The target is an LprI-like N-terminal domain protein (lysozyme inhibitor family) from Enterobacterales: MDMNRLLSLSIYIITLQASFSAYAINDCSKETSDPAVFTCAENNKDVAEKNLNHEYLAAKKRIEDLFSHEADVKKEYLTNFIESQRGWLKYRDGQCKLYAHVADKNSNPYIVFTNHCIAQLDEDRSKQLKEIPYD

The starting binder is a nanobody of 120 residues: QVQLVESGGGLVQPGGSLRLSCAASGFTLSSYLMSWVRQAPGEGFEWVSSILRGGDIFDGDSAKGRFTTSRDDAKNTLYLQMSNLQPEDTGVYYCATSESDVIPLDYDSWGQGTQVTVSS

A model of the two together, with the target as the first chain:
Amino acid sequence: MDMNRLLSLSIYIITLQASFSAYAINDCSKETSDPAVFTCAENNKDVAEKNLNHEYLAAKKRIEDLFSHEADVKKEYLTNFIESQRGWLKYRDGQCKLYAHVADKNSNPYIVFTNHCIAQLDEDRSKQLKEIPYD
Amino acid sequence: QVQLVESGGGLVQPGGSLRLSCAASGFTLSSYLMSWVRQAPGEGFEWVSSILRGGDIFDGDSAKGRFTTSRDDAKNTLYLQMSNLQPEDTGVYYCATSESDVIPLDYDSWGQGTQVTVSS
């Protein structure tokens, strides 16, 4: 039995596991200091906005593929899709001002509440975007 | 006050490369989402790519695999490195800003554009 072939077989054992490597929203209530809570909320907002941008682009591509042979229908659907996202962004920013109102403006708690609200609404919108287009 | 000036366009053969620049003045460009947007003759605007305030880059279908967006904060300048250019890439290239880190559906400010022409 060839020892070099056995060693070669060992080298080529590569397990390709589908690693789920998504950035997840963290539970900031576990943090034990005000700076750590602040950083946690900021990171959650950044992660959620990255995912929102990815889901928006994915939905846009699905719309373009679905209507690839129907130029007028595609244009109308994309127009409505873009306007929906613009309207949603205005809603999100206004809603998060209401959510954070209990804290003093320009305070660290106000920023924490704002970022928490944004992260939650961005995650909710990302789920909605995954369902678009409707057929 | 707020000004975006694109440069680096020109005439290039198919398969060629160009580097576009967008010099910003009157604001700090790393405080905004910055995008490249193009318009082919007789067409609407097409989003090419964006760089977020944190430096993350999102590419449109036309940019993937061929174009690289970057930012030099010290020079307050946005770049688009274009390679393997084809006649379909012909158009006016603009840089634009948004105050949001969400991939923007509206832009607050635009440059004047730089012409890219790909022709044999």

The site lay on the target's helices, in the stretches from Glu42 to Lys61 and Ile82 to Arg92, where charged side chains mix with hydrophobic ones such as Leu52, Tyr56, Leu57 and Leu89. Residues are numbered sequentially along each chain, not by an antibody scheme. All the structures and effects here are computed predictions, and none was tested in an experiment.

The starting nanobody served as the parent sequence. It had no reliable docking position, so its residues had no contacts to name. The first mutant carried S100P, in the binder's CDR3 loop. Following this replacement, the binder was predicted to bind more weakly. It still lacked a pose, leaving the cause unclear, though proline may have restricted the loop.

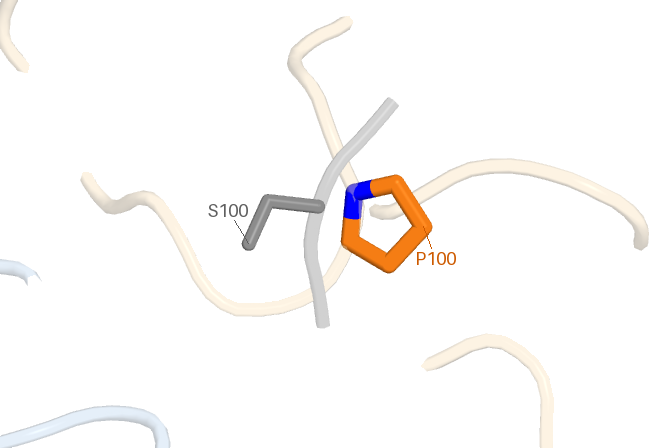
S100P with the old binder overlaid on the new pose, old side chain gray and new orange; target residues are blue in these close-ups, but none is near enough to appear here. Dashes in these pictures mark polar contacts in a single prediction; the discussion ignores those that don't recur across predictions.

F58D exchanged an aromatic ring in CDR2 for a small acid. The computed outcome was a decline in binding. No dependable pose emerged, so the loss of hydrophobic surface is only a possible reason.

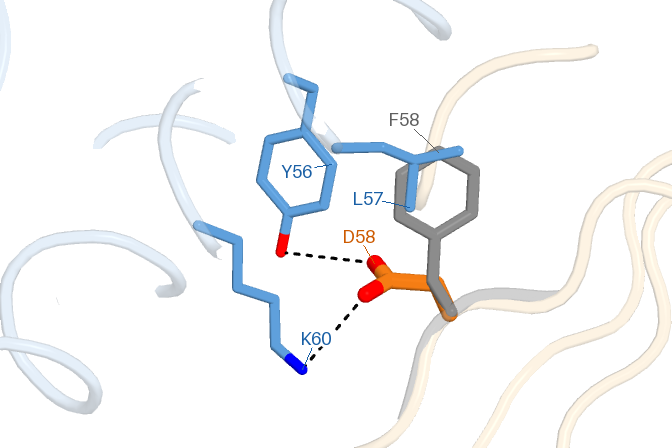
F58D near target Tyr56, Leu57 and Lys60, with the old binder overlaid on the new pose.

F58L put leucine at the same position. This yielded a binder expected to grip the target about as firmly as the parent sequence did. Leucine preserved the hydrophobic character, but the docking remained uncertain and the replacement was not kept.

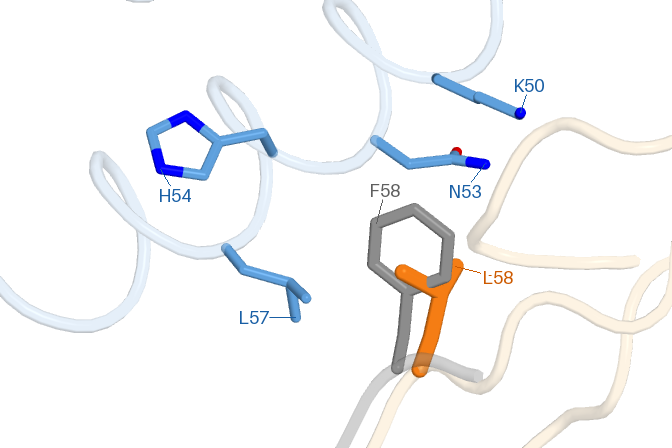
F58L near target Lys50, Asn53, His54 and Leu57.

V102L lengthened a hydrophobic side chain in CDR3. Predicted affinity was lower than for the parent sequence, and there were no trustworthy contacts to show why.

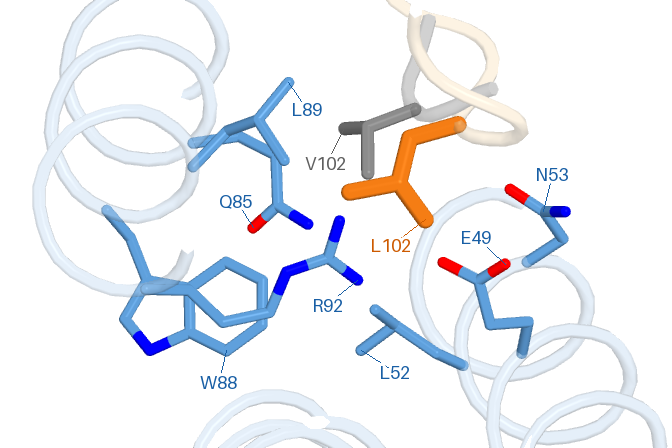
V102L near target Glu49, Leu52, Trp88 and Leu89.

With D56T and V102A, which removed a CDR2 charge and shortened that same valine, the binder's modelled hold loosened. The mutant found no settled position, and either replacement could have been responsible.

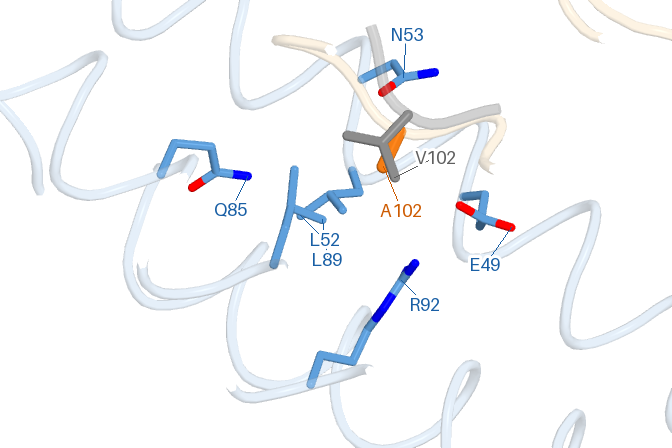
V102A near target Glu49, Leu52 and Leu89.

D101Y swapped a CDR3 acid for a large aromatic residue. Afterwards the binder was predicted to bind more weakly. Its placement was still too uncertain to offer an explanation.

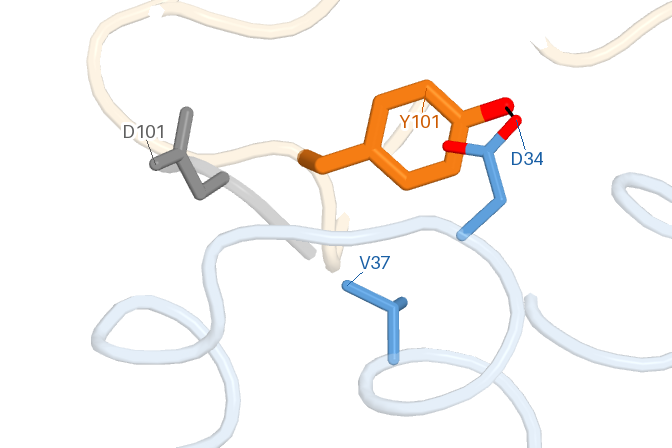
D101Y near target Asp34 and Val37, with the old binder overlaid on the new pose.

Another mutant combined F58Y, adding a hydroxyl to the CDR2 ring, with D101F in CDR3. The computed result was a decline in binding. Without a credible pose, the two effects could not be separated.

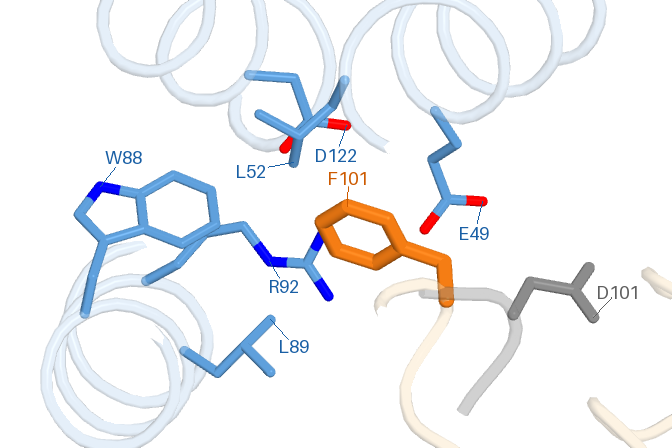
D101F near target Glu49, Leu52, Trp88 and Arg92.

I103V trimmed one carbon from a CDR3 side chain. It gave a binder expected to grip less firmly than the parent sequence, again with no clear interface to interpret.

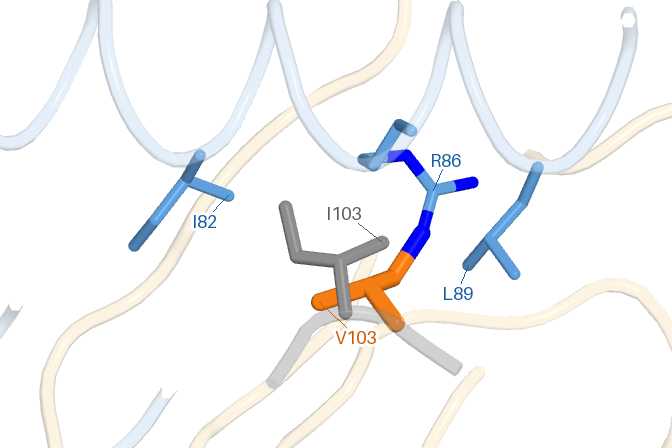
I103V near target Ile82, Arg86 and Leu89, with the old binder overlaid on the new pose.

P104T replaced the neighboring proline with threonine. Predicted affinity was far higher, and this mutant became the parent sequence. The nanobody now had a defined pose, with a backbone hydrogen bond from Thr104 to the target's Tyr56, while binder residues 101 and 103 made backbone hydrogen bonds to target Asn53. Proline has no backbone NH and limits how a chain can bend, so removing it plausibly let CDR3 settle against the helices.

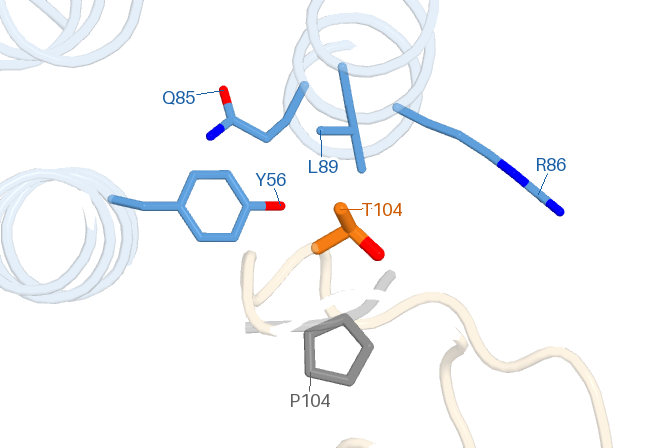
P104T near target Tyr56, Gln85, Arg86 and Leu89.

I103L and T104S came as a pair. Besides its bond to Asn53, Ile103 had rested against the target's Asn53, Tyr56 and Leu57, and Thr104 had bonded to Tyr56. With these replacements the modelled hold loosened sharply. The new residues kept the same contacts, so those did not explain the drop. Isoleucine and threonine both branch close to the backbone, which favors an extended chain, and losing one or both branches may have left the loop less well shaped.

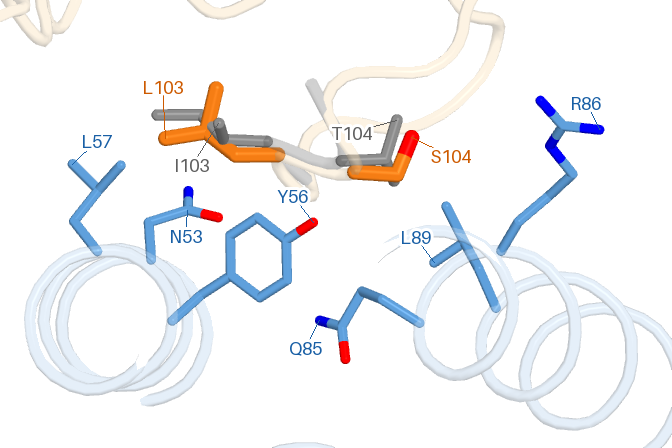
I103L and T104S near target Asn53, Tyr56, Leu57 and Arg86.

F58L was then tried in the Thr104 background, where Phe58 lay against the target's Asn53, His54 and Leu57. Following the replacement, the binder was predicted to bind more weakly. Leu58 reached only Asn53, suggesting that the broad ring was needed to span this patch. The same swap had looked neutral before the nanobody had a defined interface, a reminder that a replacement's effect depends on its background.

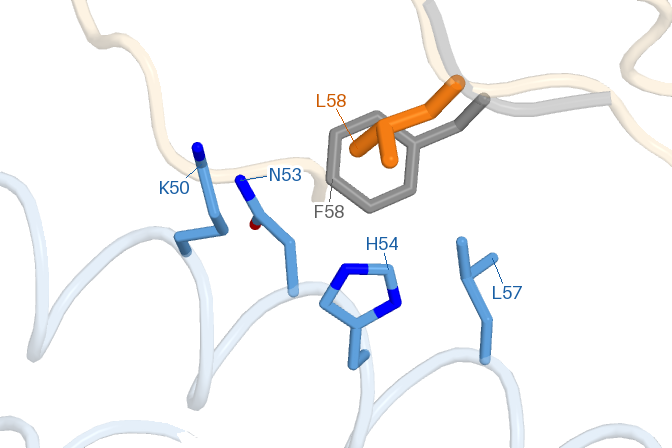
F58L in the Thr104 background, near target Lys50, Asn53, His54 and Leu57.

D101V and D108P removed two acids from CDR3. Asp101 had made a backbone hydrogen bond to target Asn53, whereas Asp108 had no lasting contact. The computed outcome was a steep decline in binding, and the pose became unreliable. Valine could in principle make the same backbone bond, so a change in loop shape, from either replacement, seems a likelier cause.

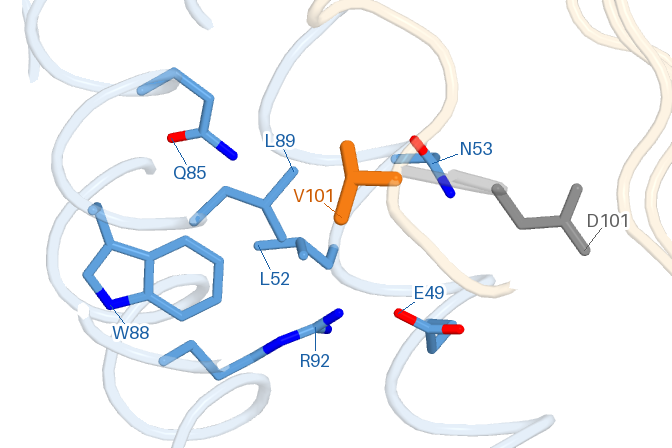
D101V near target Glu49, Leu52, Asn53 and Arg92.

D106T altered a CDR3 aspartate that had leaned on the target's Arg86 and formed a salt bridge with it. It yielded a binder expected to grip more firmly, and was carried into the parent sequence. Thr106 stayed against Arg86 without the charge pair, and binder Thr104 gained contact with target Gln85. Exposed salt bridges often contribute little because water competes for both charges, and a better seating of the loop may have outweighed this one.

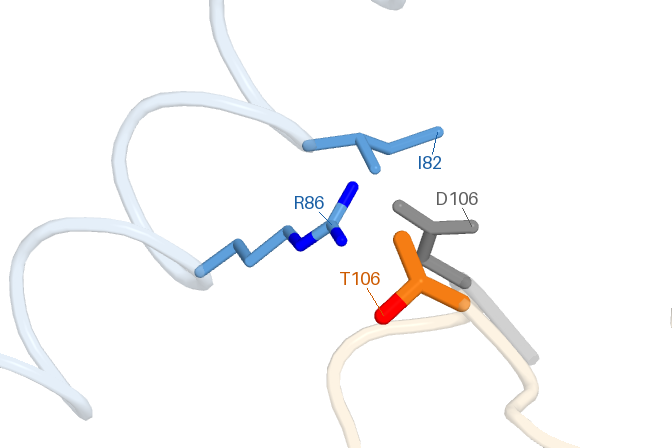
D106T near target Ile82 and Arg86.

I103V was next paired with L105Y. Ile103 had touched the target's Asn53, Tyr56 and Leu57, and Leu105 had nestled among Tyr56, Lys60 and Ile82. Predicted affinity was far lower, and the mutant could no longer be placed with confidence. Tyrosine may have been too bulky for leucine's niche, but I103V had already fared worse alone in the starting sequence, so the loss cannot be pinned on tyrosine.

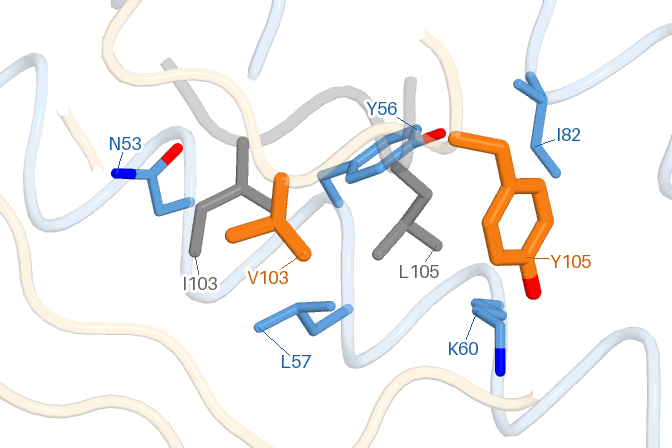
L105Y and I103V near target Asn53, Tyr56, Leu57, Lys60 and Ile82, with the mutant overlaid on the earlier design's pose.

T104H put a ring in place of the threonine that had bonded to target Tyr56 and touched Gln85. With it, the modelled hold loosened greatly. His104 made a hydrogen bond to Tyr56 and pressed against Tyr56 and Lys60, but its neighbors rearranged. Binder Leu105 left Tyr56 for Gln85, Val102 lost target Glu49, and Asp101 came close to the like charges of target Asp46 and Glu49. A salt bridge from binder Asp61 to target Lys61 also disappeared. The larger side chain apparently made its own contacts at the expense of the overall fit.

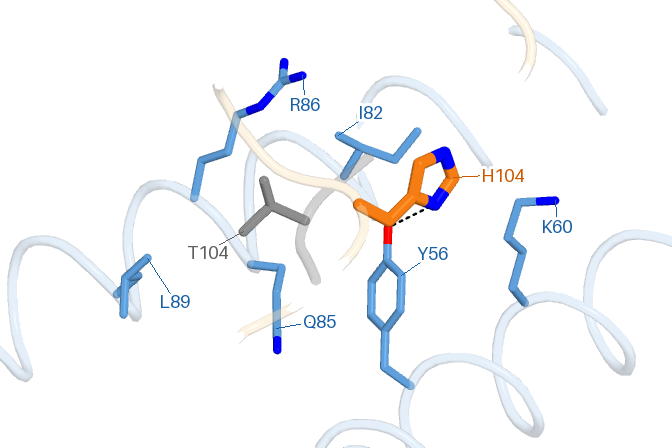
T104H near target Tyr56, Lys60, Ile82 and Gln85.

F58P and D101I changed both the ring that covered the target's Asn53, His54 and Leu57 and the aspartate whose backbone bonded to Asn53. Following these replacements, the binder was predicted to bind much more weakly, and it lost its defined pose. Proline could hardly cover the same patch and may have distorted CDR2, though its share cannot be separated from the isoleucine's.

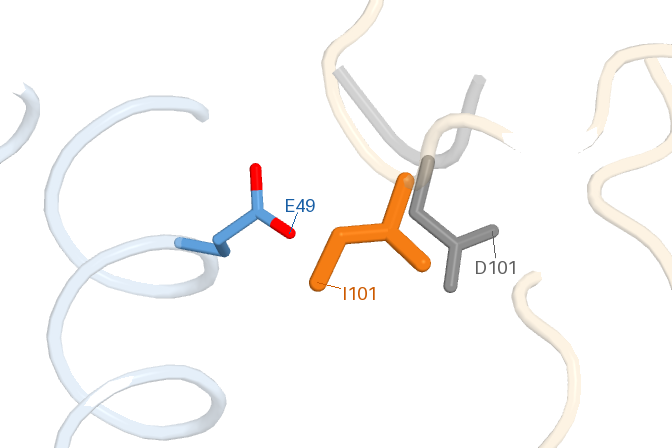
D101I near target Glu49.

L29F in CDR1 and G54R in CDR2 changed two residues that had made no consistent contact with the target. The computed outcome was an improvement in binding, and both were kept. Arg54 lay against the target's Asp46, formed a salt bridge with it and hydrogen-bonded to Asn43. Binder Arg53 gained salt bridges to target Glu42 and Asp46, and binder Leu52 met target Lys50, while Thr104 lost its contact with Gln85. Phe29 stayed clear of the target. Positive charge meeting an acidic patch is the likelier explanation, but neither replacement was tried alone.

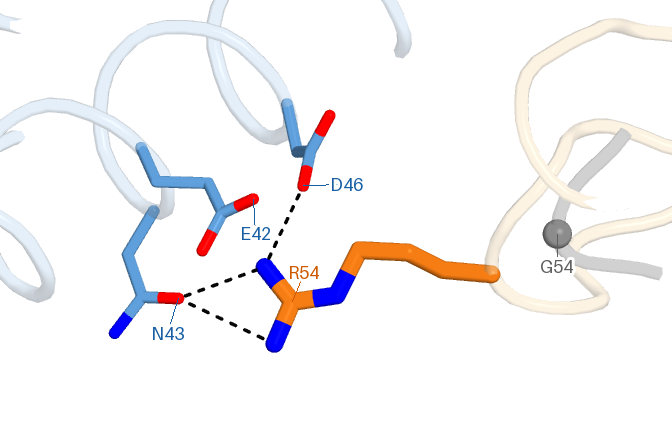
G54R near target Glu42, Asn43 and Asp46.

That mutant, carrying L29F, G54R, P104T and D106T, was the best design overall, with a confidently modelled interface and far stronger predicted binding than the start: QVQLVESGGGLVQPGGSLRLSCAASGFTFSSYLMSWVRQAPGEGFEWVSSILRRGDIFDGDSAKGRFTTSRDDAKNTLYLQMSNLQPEDTGVYYCATSESDVITLTYDSWGQGTQVTVSS

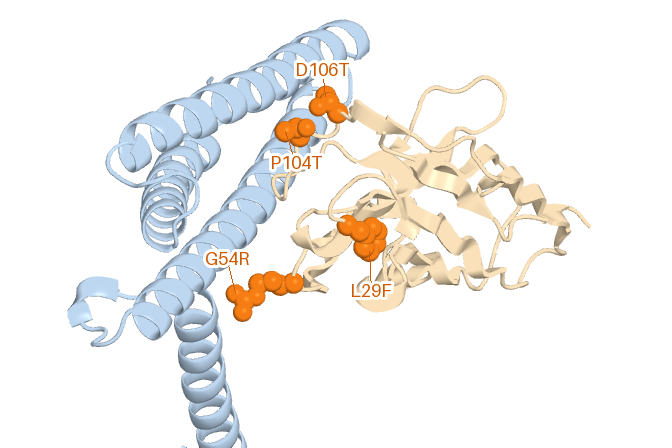
The final complex, with the target pale blue, the binder pale orange and the side chains that differ from the start as orange spheres.

For this target, the predictions favor a CDR3 whose backbone can hydrogen-bond to Asn53 and Tyr56, flanked by medium-sized hydrophobic side chains. In the final model, binder Val102 met the target's Glu49, Leu52 and Leu89, Ile103 met Asn53, Tyr56 and Leu57, and Leu105 met Tyr56 and Lys60. Threonine was the favored residue at binder positions 104 and 106, both beside target Arg86, which did not seem to need an acidic partner.

From CDR2, the predictions favor a phenylalanine ring at 58, spread over the target's Lys50, Asn53, His54 and Leu57, with framework Trp47 also touching Leu57. They also favor complementary charges nearby, with arginines at binder positions 53 and 54 facing target Glu42 and Asp46, and binder Asp56 paired with target Lys50.

They argue against proline or histidine at 104, a smaller side chain at 58, and even conservative swaps at 102 and 103, although some of that evidence came from paired replacements or uncertain poses. Binder Asp101 sat near the target's acidic Asp46 and Glu49, yet every mutant with an aromatic or aliphatic residue there fared worse, so the predictions favor leaving it in place over making it hydrophobic.